# Substitutions in a minibinder for an asymmetrical bis(5'-nucleosyl)-tetraphosphatase

A protein surface of strands, helices and loops poses a mixed chemical problem. Its polar groups are already satisfied by water, so a binder must offer them good partners in exchange while also fitting the nonpolar patches between them. The surface here belonged to the asymmetrical bis(5'-nucleosyl)-tetraphosphatase of Endomicrobiia, possibly a single domain of it.

Target sequence: MLKEFSCGAVVYKVESGQPVFLLVFSKRNGNWGFPKGHIESGETEKSAAKREIFEETGISEIEFVGNFRAEDTYIISGALKETKDKPVEKHSVYFLAKALIETEKYDVNEISEVAWFNKADAKNKLSFENQKKMLELANEAIIKTEGI

Starting minibinder, 65 residues: MEKTYIVTFKGMTITSKITLDIDPESGFIYVKQKQIPSKGRVVTEKEHNEIQRLFNKKIEEEANQ

Predicted complex (target, then binder):
Amino acid sequence: MLKEFSCGAVVYKVESGQPVFLLVFSKRNGNWGFPKGHIESGETEKSAAKREIFEETGISEIEFVGNFRAEDTYIISGALKETKDKPVEKHSVYFLAKALIETEKYDVNEISEVAWFNKADAKNKLSFENQKKMLELANEAIIKTEGI
Amino acid sequence: MEKTYIVTFKGMTITSKITLDIDPESGFIYVKQKQIPSKGRVVTEKEHNEIQRLFNKKIEEEANQ
């Protein structure tokens, strides 16, 4: 079976003693989600995640936090040129990343919108149960790491 | 911890297995979702999104019991 690999992260910052989370809206899919994208040749999972965060959100200064790693695996009809109309096993890996410098540039391609949300709003915006679970676990990890 | 959820979509039985594995010593946190492919065809990305909304409802209903 053909396989596709994507990497991204739950991206956060601390505002007024509270975690806030960065979500990206895909107009193509109609869903809010975490920044992620396909791994390119020669990349590690974390280097791909860092590149995709920058490409989708404009944030280049991040720090990966803890040993947080979340995985999502499912099978759908492929959408890439090499996989179109074929069964594809999709693998996505998400890390936890603290934004160190926020940029206000959102020079995204035609399909993205970027915004910061508190935990409750982020959970409501996320469309999928596993992403809501990732958010909750990320929030717990942030509270421990940041001492809040 | 593992939980399994089952929904029916367009005559297909779709199973989602959600695994939560937290290692307090290393700090590794795994949230893993696997969907079992339906016999005879592969769902589209749009159908996958609809199936996830059905799973969300199922999970919410069980959490309220």
């Amino acid at each position: 079976m053909l396989k596709e690999f994507s990497c991204g992260a739950v991206v956060y910052k601390v505002e007024s003693g509270q975690p806030v989370f960065l979500l990206v809206f895909s107009k193509r899919n109609g869903n809010w989600g975490f920044p992620k994208g396909h791994i390119e040749s020669g990349e590690t999972e974390k280097s791909a995640a860092k590149r995709e965060i920058f490409e989708e959100t404009g944030i280049s200064e991040i720090e990966f936090v803890g040993n947080f790693r979340a995985e999502d695996t499912y099978i759908i009809s492929g959408a890439l040129k090499e996989t179109k109309d074929k069964p594809v096993e999709k693998h996505s890996v998400y890390f936890l990343a603290k934004a160190l410098i926020e940029t206000e540039k959102y020079d995204v391609n035609e399909i993205s919108e970027v915004a910061w949300f508190n935990k409750a709003d982020a959970k409501n915006k996320l469309s999928f149960e596993n992403q809501k679970k990732m958010l909750e676990l990320a929030n717990e990890a942030i509270i421990k790491t940041e001492g809040i | 911890m593992e939980k399994t959820y089952i929904v029916t979509f367009k005559g297909m039985t779709i199973t989602s297995k959600i695994t939560l594995d937290i290692d307090p010593e290393s700090g590794f946190i795994y949230v893993k979702q696997k969907q079992i492919p339906s016999k005879g065809r592969v769902v589209t990305e749009k159908e996958h999104n609809e199936i996830q909304r059905l799973f969300n409802k199922k999970i919410e209903e069980e959490a309220n019991q």

All structures and effects came from a predictive model rather than measurement, and real binding may differ. Each trial altered the reference, meaning the best design so far. The first reference was the starting design, which the model could not place reliably on the target.

## Trial 1: Ile18 to Phe and Arg53 to Gln

Binder Ile18, in the second strand, became aromatic, and Arg53, in the helix, lost its charge. Neither had contacts that could be assigned. The predicted effect was neutral. The binder's position remained uncertain, and the pair was dropped.

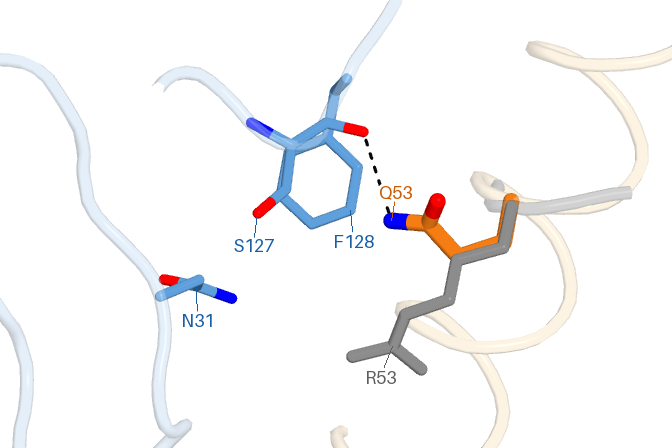
Arg53 to Gln with target Asn31, Ser127 and Phe128, showing the old side chain in gray, the new one in orange and target residues in blue. These views use one predicted model apiece and draw its polar contacts as dashes; the description keeps to bonds found in a majority of the models.

## Trial 2: Ser26 to Leu and Phe28 to His

Binder Ser26, in a loop, became hydrophobic, while Phe28, in the third strand, took a more polar ring. Neither had a known partner. The variant scored level with the reference, again without a dependable placement, and was set aside.

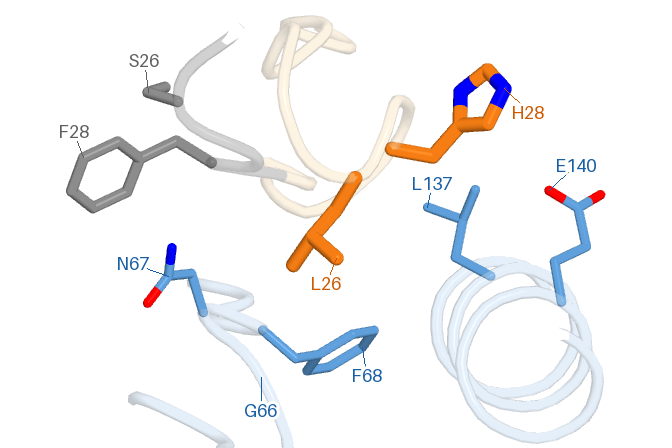
Phe28 to His and Ser26 to Leu with target Gly66, Asn67, Phe68, Leu137 and Glu140, the old binder overlaid on the new pose.

## Trial 3: Asn49 to Asp

Binder Asn49, a helix residue without established contacts, acquired a negative charge. The prediction was essentially unchanged. No definite interface emerged, and asparagine stayed.

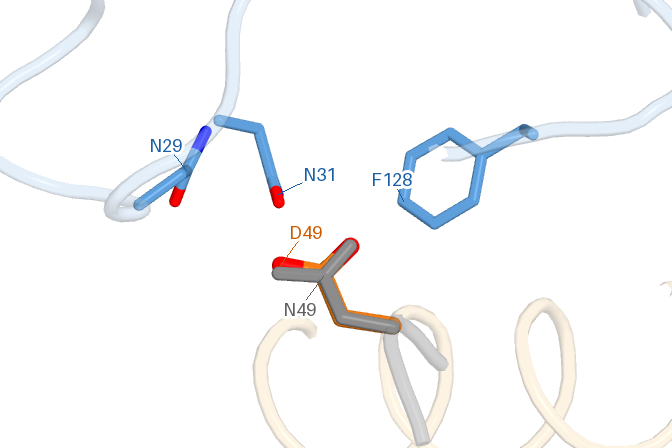
Asn49 to Asp with target Asn29, Asn31 and Phe128.

## Trial 4: Gln33 to Phe

Binder Gln33, in the third strand and likewise without assignable contacts, gave way to an aromatic residue. The variant came out far ahead in the prediction and became the reference.

The binder now had a defined position. The backbone of Phe33 hydrogen-bonded to that of target Glu71 and Thr73, while the residue packed against Asp72, Asn130, Lys133 and Met134. The ring probably filled a nonpolar space between the target's strand and helix, fixing the register in which the two strands paired.

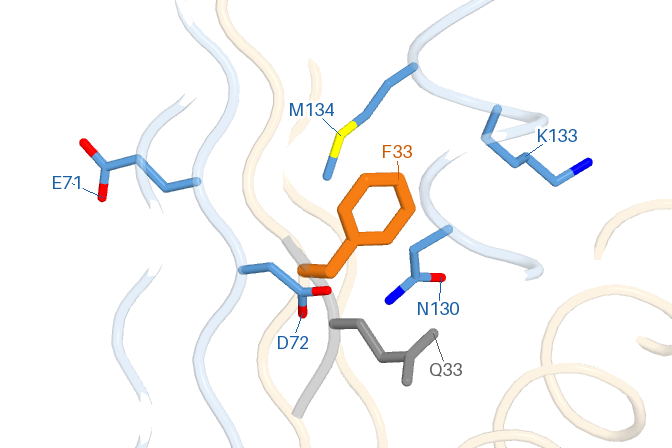
Gln33 to Phe with target Glu71, Asp72, Asn130, Lys133 and Met134.

## Trial 5: Tyr30 to Lys

Binder Tyr30, in the same strand, lay against target Arg69 and Glu71 and hydrogen-bonded to the latter. Its replacement by lysine was computed to be unfavorable and was rejected.

Lys30 only grazed Arg69. Nearby, binder Phe28 lost contact with target Gly66 and Phe68, and binder Ile29 lost a backbone hydrogen bond to target Asn67, although binder Glu45 gained contact with target Phe128. A positive charge beside Arg69 may have loosened this end of the strand pair.

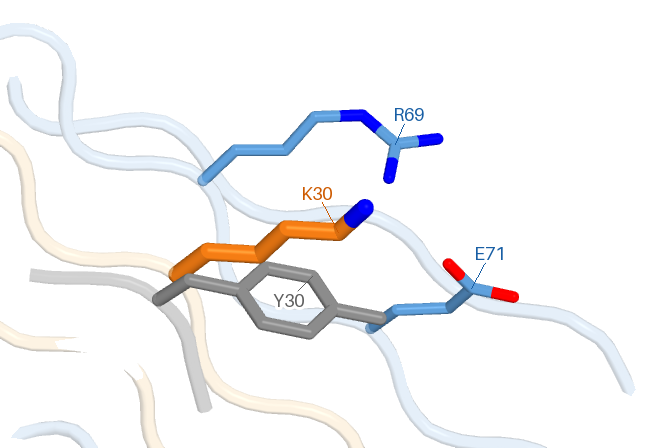
Tyr30 to Lys with target Arg69 and Glu71.

## Trial 6: Ile29 to Met and Phe33 to Ile

Binder Ile29 paired with the backbone of target Asn67 and Arg69 and packed against Phe68 and Leu137; Phe33 sat between the target's strand and helix. With both replaced, the design scored far below the reference and was discarded.

Met29 preserved its predecessor's contacts. Ile33 kept the backbone bonds but packed only against target Asn130, and binder Leu20 lost target Leu137. The shorter reach of Ile33 was a plausible cause, though methionine could not be cleared.

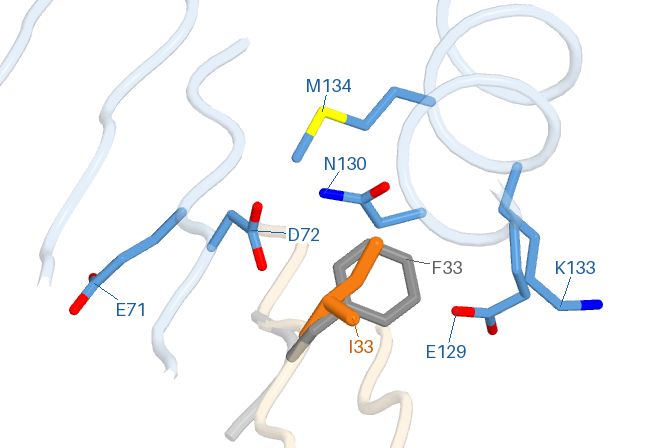
Phe33 to Ile with target Glu71, Asp72, Glu129, Asn130, Lys133 and Met134.

## Trial 7: Glu60 to Arg

Binder Glu60, late in the helix, made no persistent contact with the target. Reversing its charge had a positive predicted effect, and the variant became the reference.

Arg60 formed a salt bridge with target Glu129. Binder Asn56 also gained hydrogen bonds to the backbone of target Ser127 and Glu129 and packed against Phe128. Opposite charges apparently drew the helix into closer contact.

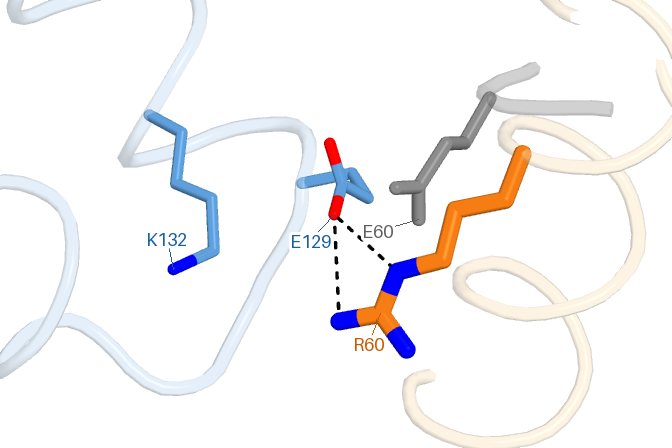
Glu60 to Arg with target Glu129 and Lys132, the old binder overlaid on the new pose.

## Trial 8: Ile59 to Val

Binder Ile59, in the helix, rested against target Glu129. Shortened by one carbon to valine, it came out behind in the prediction, so isoleucine stayed.

Val59 still touched Glu129, but two salt bridges disappeared: binder Arg60 to target Glu129, and binder Glu45 to target Arg28. The smaller side chain may have let the helix shift.

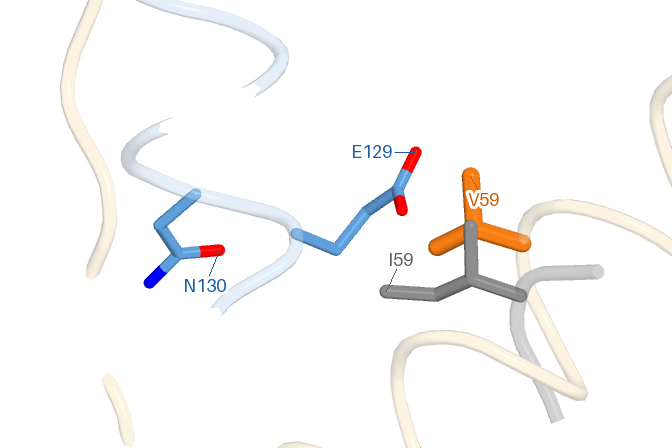
Ile59 to Val with target Glu129 and Asn130.

## Trial 9: Gln35 to Glu and Ile59 to Asn

Binder Gln35, in the third strand, made a backbone hydrogen bond with target Thr73 and touched Tyr74, while Ile59 touched target Glu129. The combined predicted effect was strongly negative, and the pair was rejected.

The model could no longer place the binder reliably. An acid near target Asp72 or a polar residue in place of Ile59 could have been responsible; the trial did not separate them.

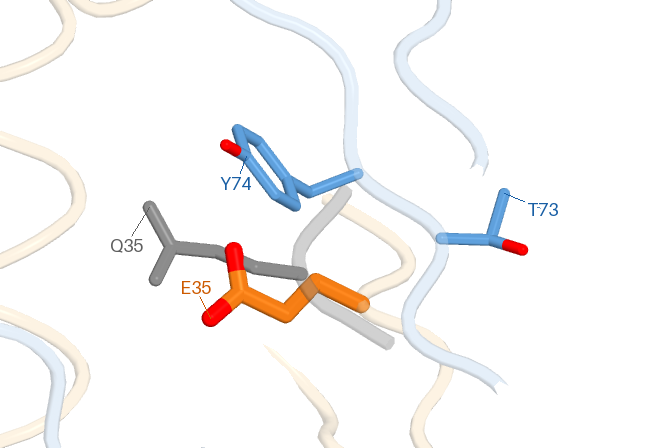
Gln35 to Glu with target Thr73 and Tyr74.

## Trial 10: Phe33 to Leu and Asn56 to Asp

Binder Phe33 packed against target Asp72, Asn130, Lys133 and Met134, and Asn56 hydrogen-bonded to the backbone of target Ser127 and Glu129. Substituting both was computed to be highly unfavorable, and the reference stood.

Again no dependable placement remained. Leucine lacks the broad ring, and aspartate trades a hydrogen-bond donor for a negative charge beside Glu129. Either might have mattered.

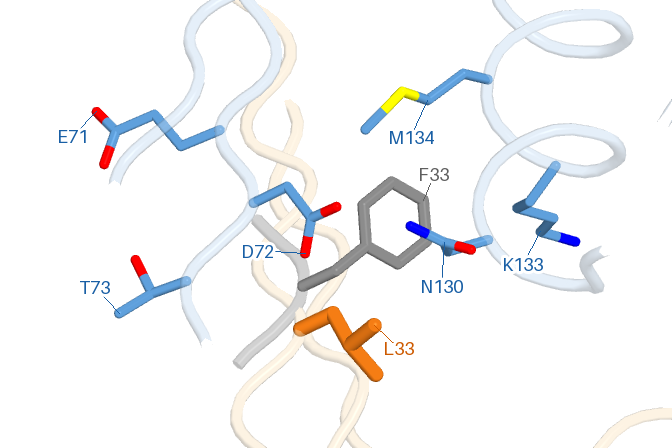
Phe33 to Leu with target Glu71, Asp72, Thr73, Asn130, Lys133 and Met134.

## Trial 11: Tyr30 to Ser

Binder Tyr30, lying against target Arg69 and Glu71, was reduced to serine. The variant scored about even with the reference, which was retained.

Ser30 made only marginal contact with Arg69, much as lysine had. The earlier penalty therefore probably arose from lysine itself, perhaps its charge, more than from losing the ring.

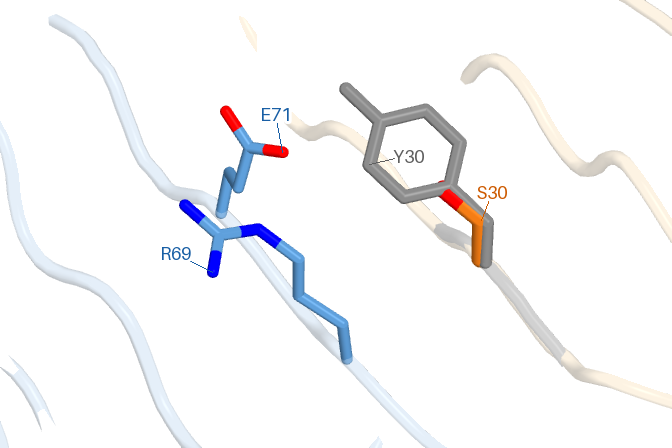
Tyr30 to Ser with target Arg69 and Glu71.

## Trial 12: Thr4 to Ile and Gln35 to Arg

Binder Thr4, in the first strand, had no lasting target contact, whereas Gln35 touched target Thr73 and Tyr74. The double variant scored above the reference, and both substitutions were carried forward.

Ile4 remained clear of the target. Arg35 kept the earlier contacts and added a salt bridge to target Asp72, while binder Arg60 came near the like-charged target Lys132. The new bridge offered the readiest explanation, but neither substitution was tested alone.

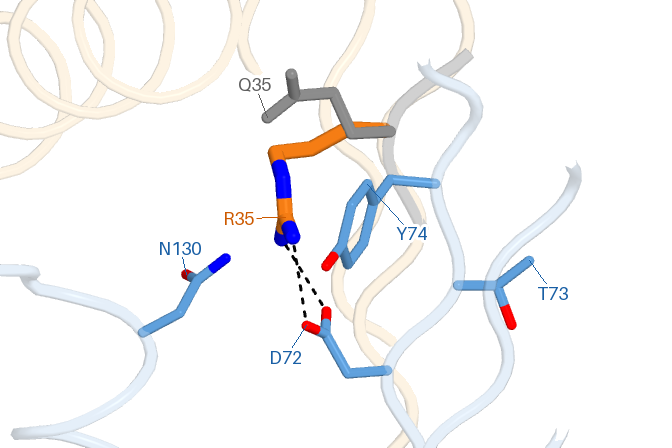
Gln35 to Arg with target Asp72, Thr73, Tyr74 and Asn130.

## Trial 13: Lys32 to Glu

Binder Lys32, in the third strand, lay against target Glu71. Charge reversal made little difference to the prediction and was not adopted.

Glu32 sat near the like charge of Glu71, and binder Glu45 gained a hydrogen bond to target Asn29. Surrounding water may have screened the repulsion.

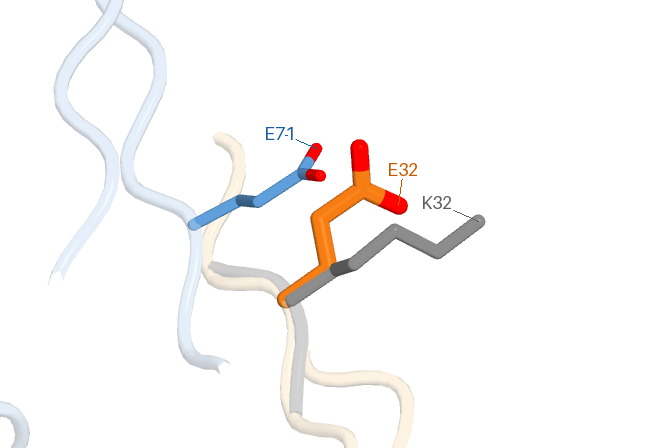
Lys32 to Glu with target Glu71.

## Trial 14: Ile29 to Thr

Binder Ile29 now packed against target Phe68, Leu137 and Ala141. Threonine, also branched but smaller and polar, came out far behind in the prediction and was rejected.

Thr29 retained the backbone bonds and the contact with Phe68 but lost Leu137 and Ala141. Binder Phe28 and Arg60 also lost some packing. Strand pairing evidently needed hydrophobic support here.

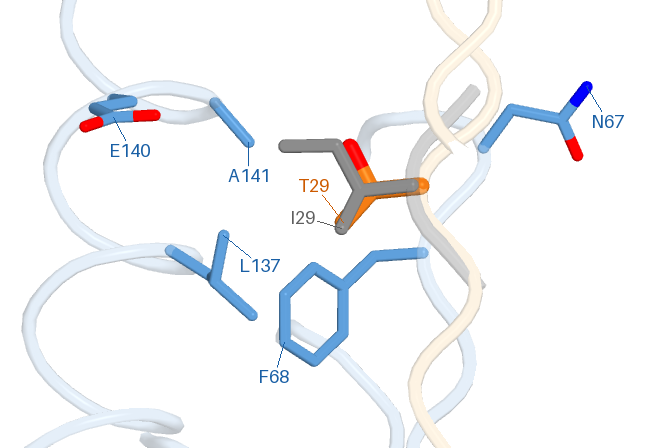
Ile29 to Thr with target Asn67, Phe68, Leu137, Glu140 and Ala141.

## Trial 15: Tyr30 to Ser

Binder Tyr30, still against target Arg69 and Glu71, was again replaced by serine, now alongside Ile4 and Arg35. The computed effect was neutral, and tyrosine stayed. Ser30 merely brushed Arg69, again suggesting that the ring was dispensable.

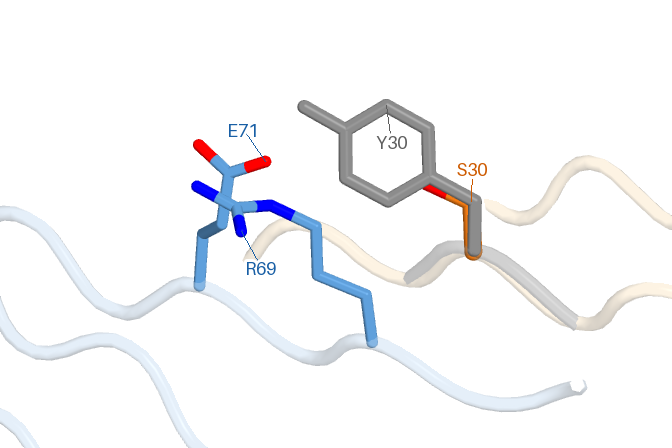
Tyr30 to Ser with target Arg69 and Glu71.

## Trial 16: Lys32 to Ser

Binder Lys32, adjoining target Glu71, became small and uncharged. The variant scored on a par with the reference and was not kept. Ser32 scarcely reached Glu71, implying that this contact contributed little.

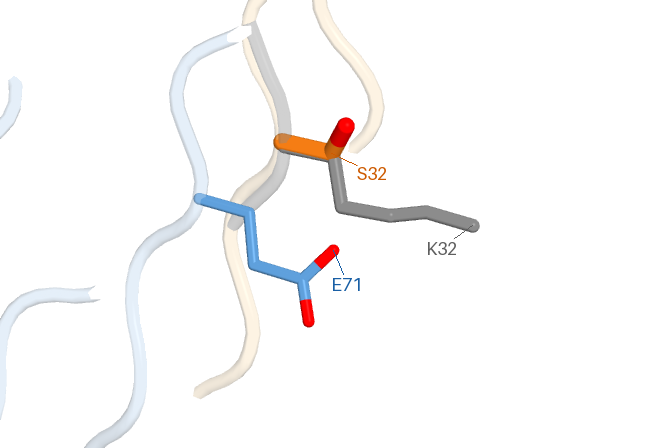
Lys32 to Ser with target Glu71.

## The resulting design and what the predictions favored

The best design, from trial 12, carried Ile4, Phe33, Arg35 and Arg60. It scored far above the start and had a confidently predicted interface.

Final sequence: MEKIYIVTFKGMTITSKITLDIDPESGFIYVKFKRIPSKGRVVTEKEHNEIQRLFNKKIREEANQ

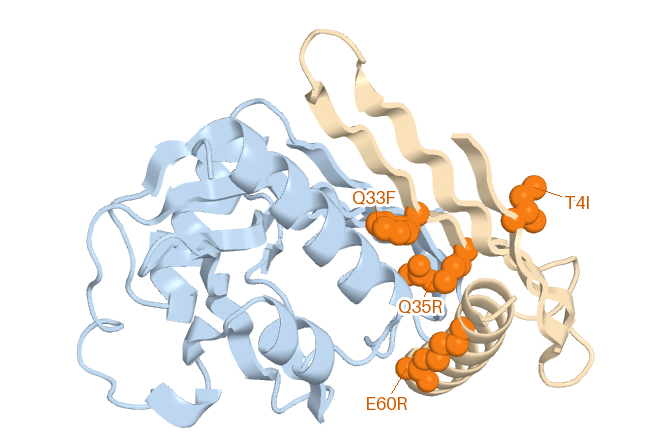
The final complex, with the target in pale blue, the binder in pale orange and side chains differing from the start as orange spheres.

The predictions favored a binder strand paired with the target's backbone from Asn67 to Thr73, through binder positions 29, 31, 33 and 35. Its inward side chains were hydrophobic: isoleucine at 29 against target Phe68, Leu137 and Ala141, the untested Val31, and an aromatic ring at 33 reaching Met134. Arginine suited binder position 60, opposite target Glu129, and probably 35, opposite Asp72. In the binder helix, Ile59 was preferred, and Asn56 supplied hydrogen bonds to the target's backbone.

Binder position 32 tolerated serine or glutamate, and 30 tolerated serine. The predictions argued against lysine at 30, a small polar residue at 29 and a shorter one at 59. Aliphatic replacements for Phe33 and acids at 35 or 56 also appeared best avoided, although each was tried only alongside another substitution.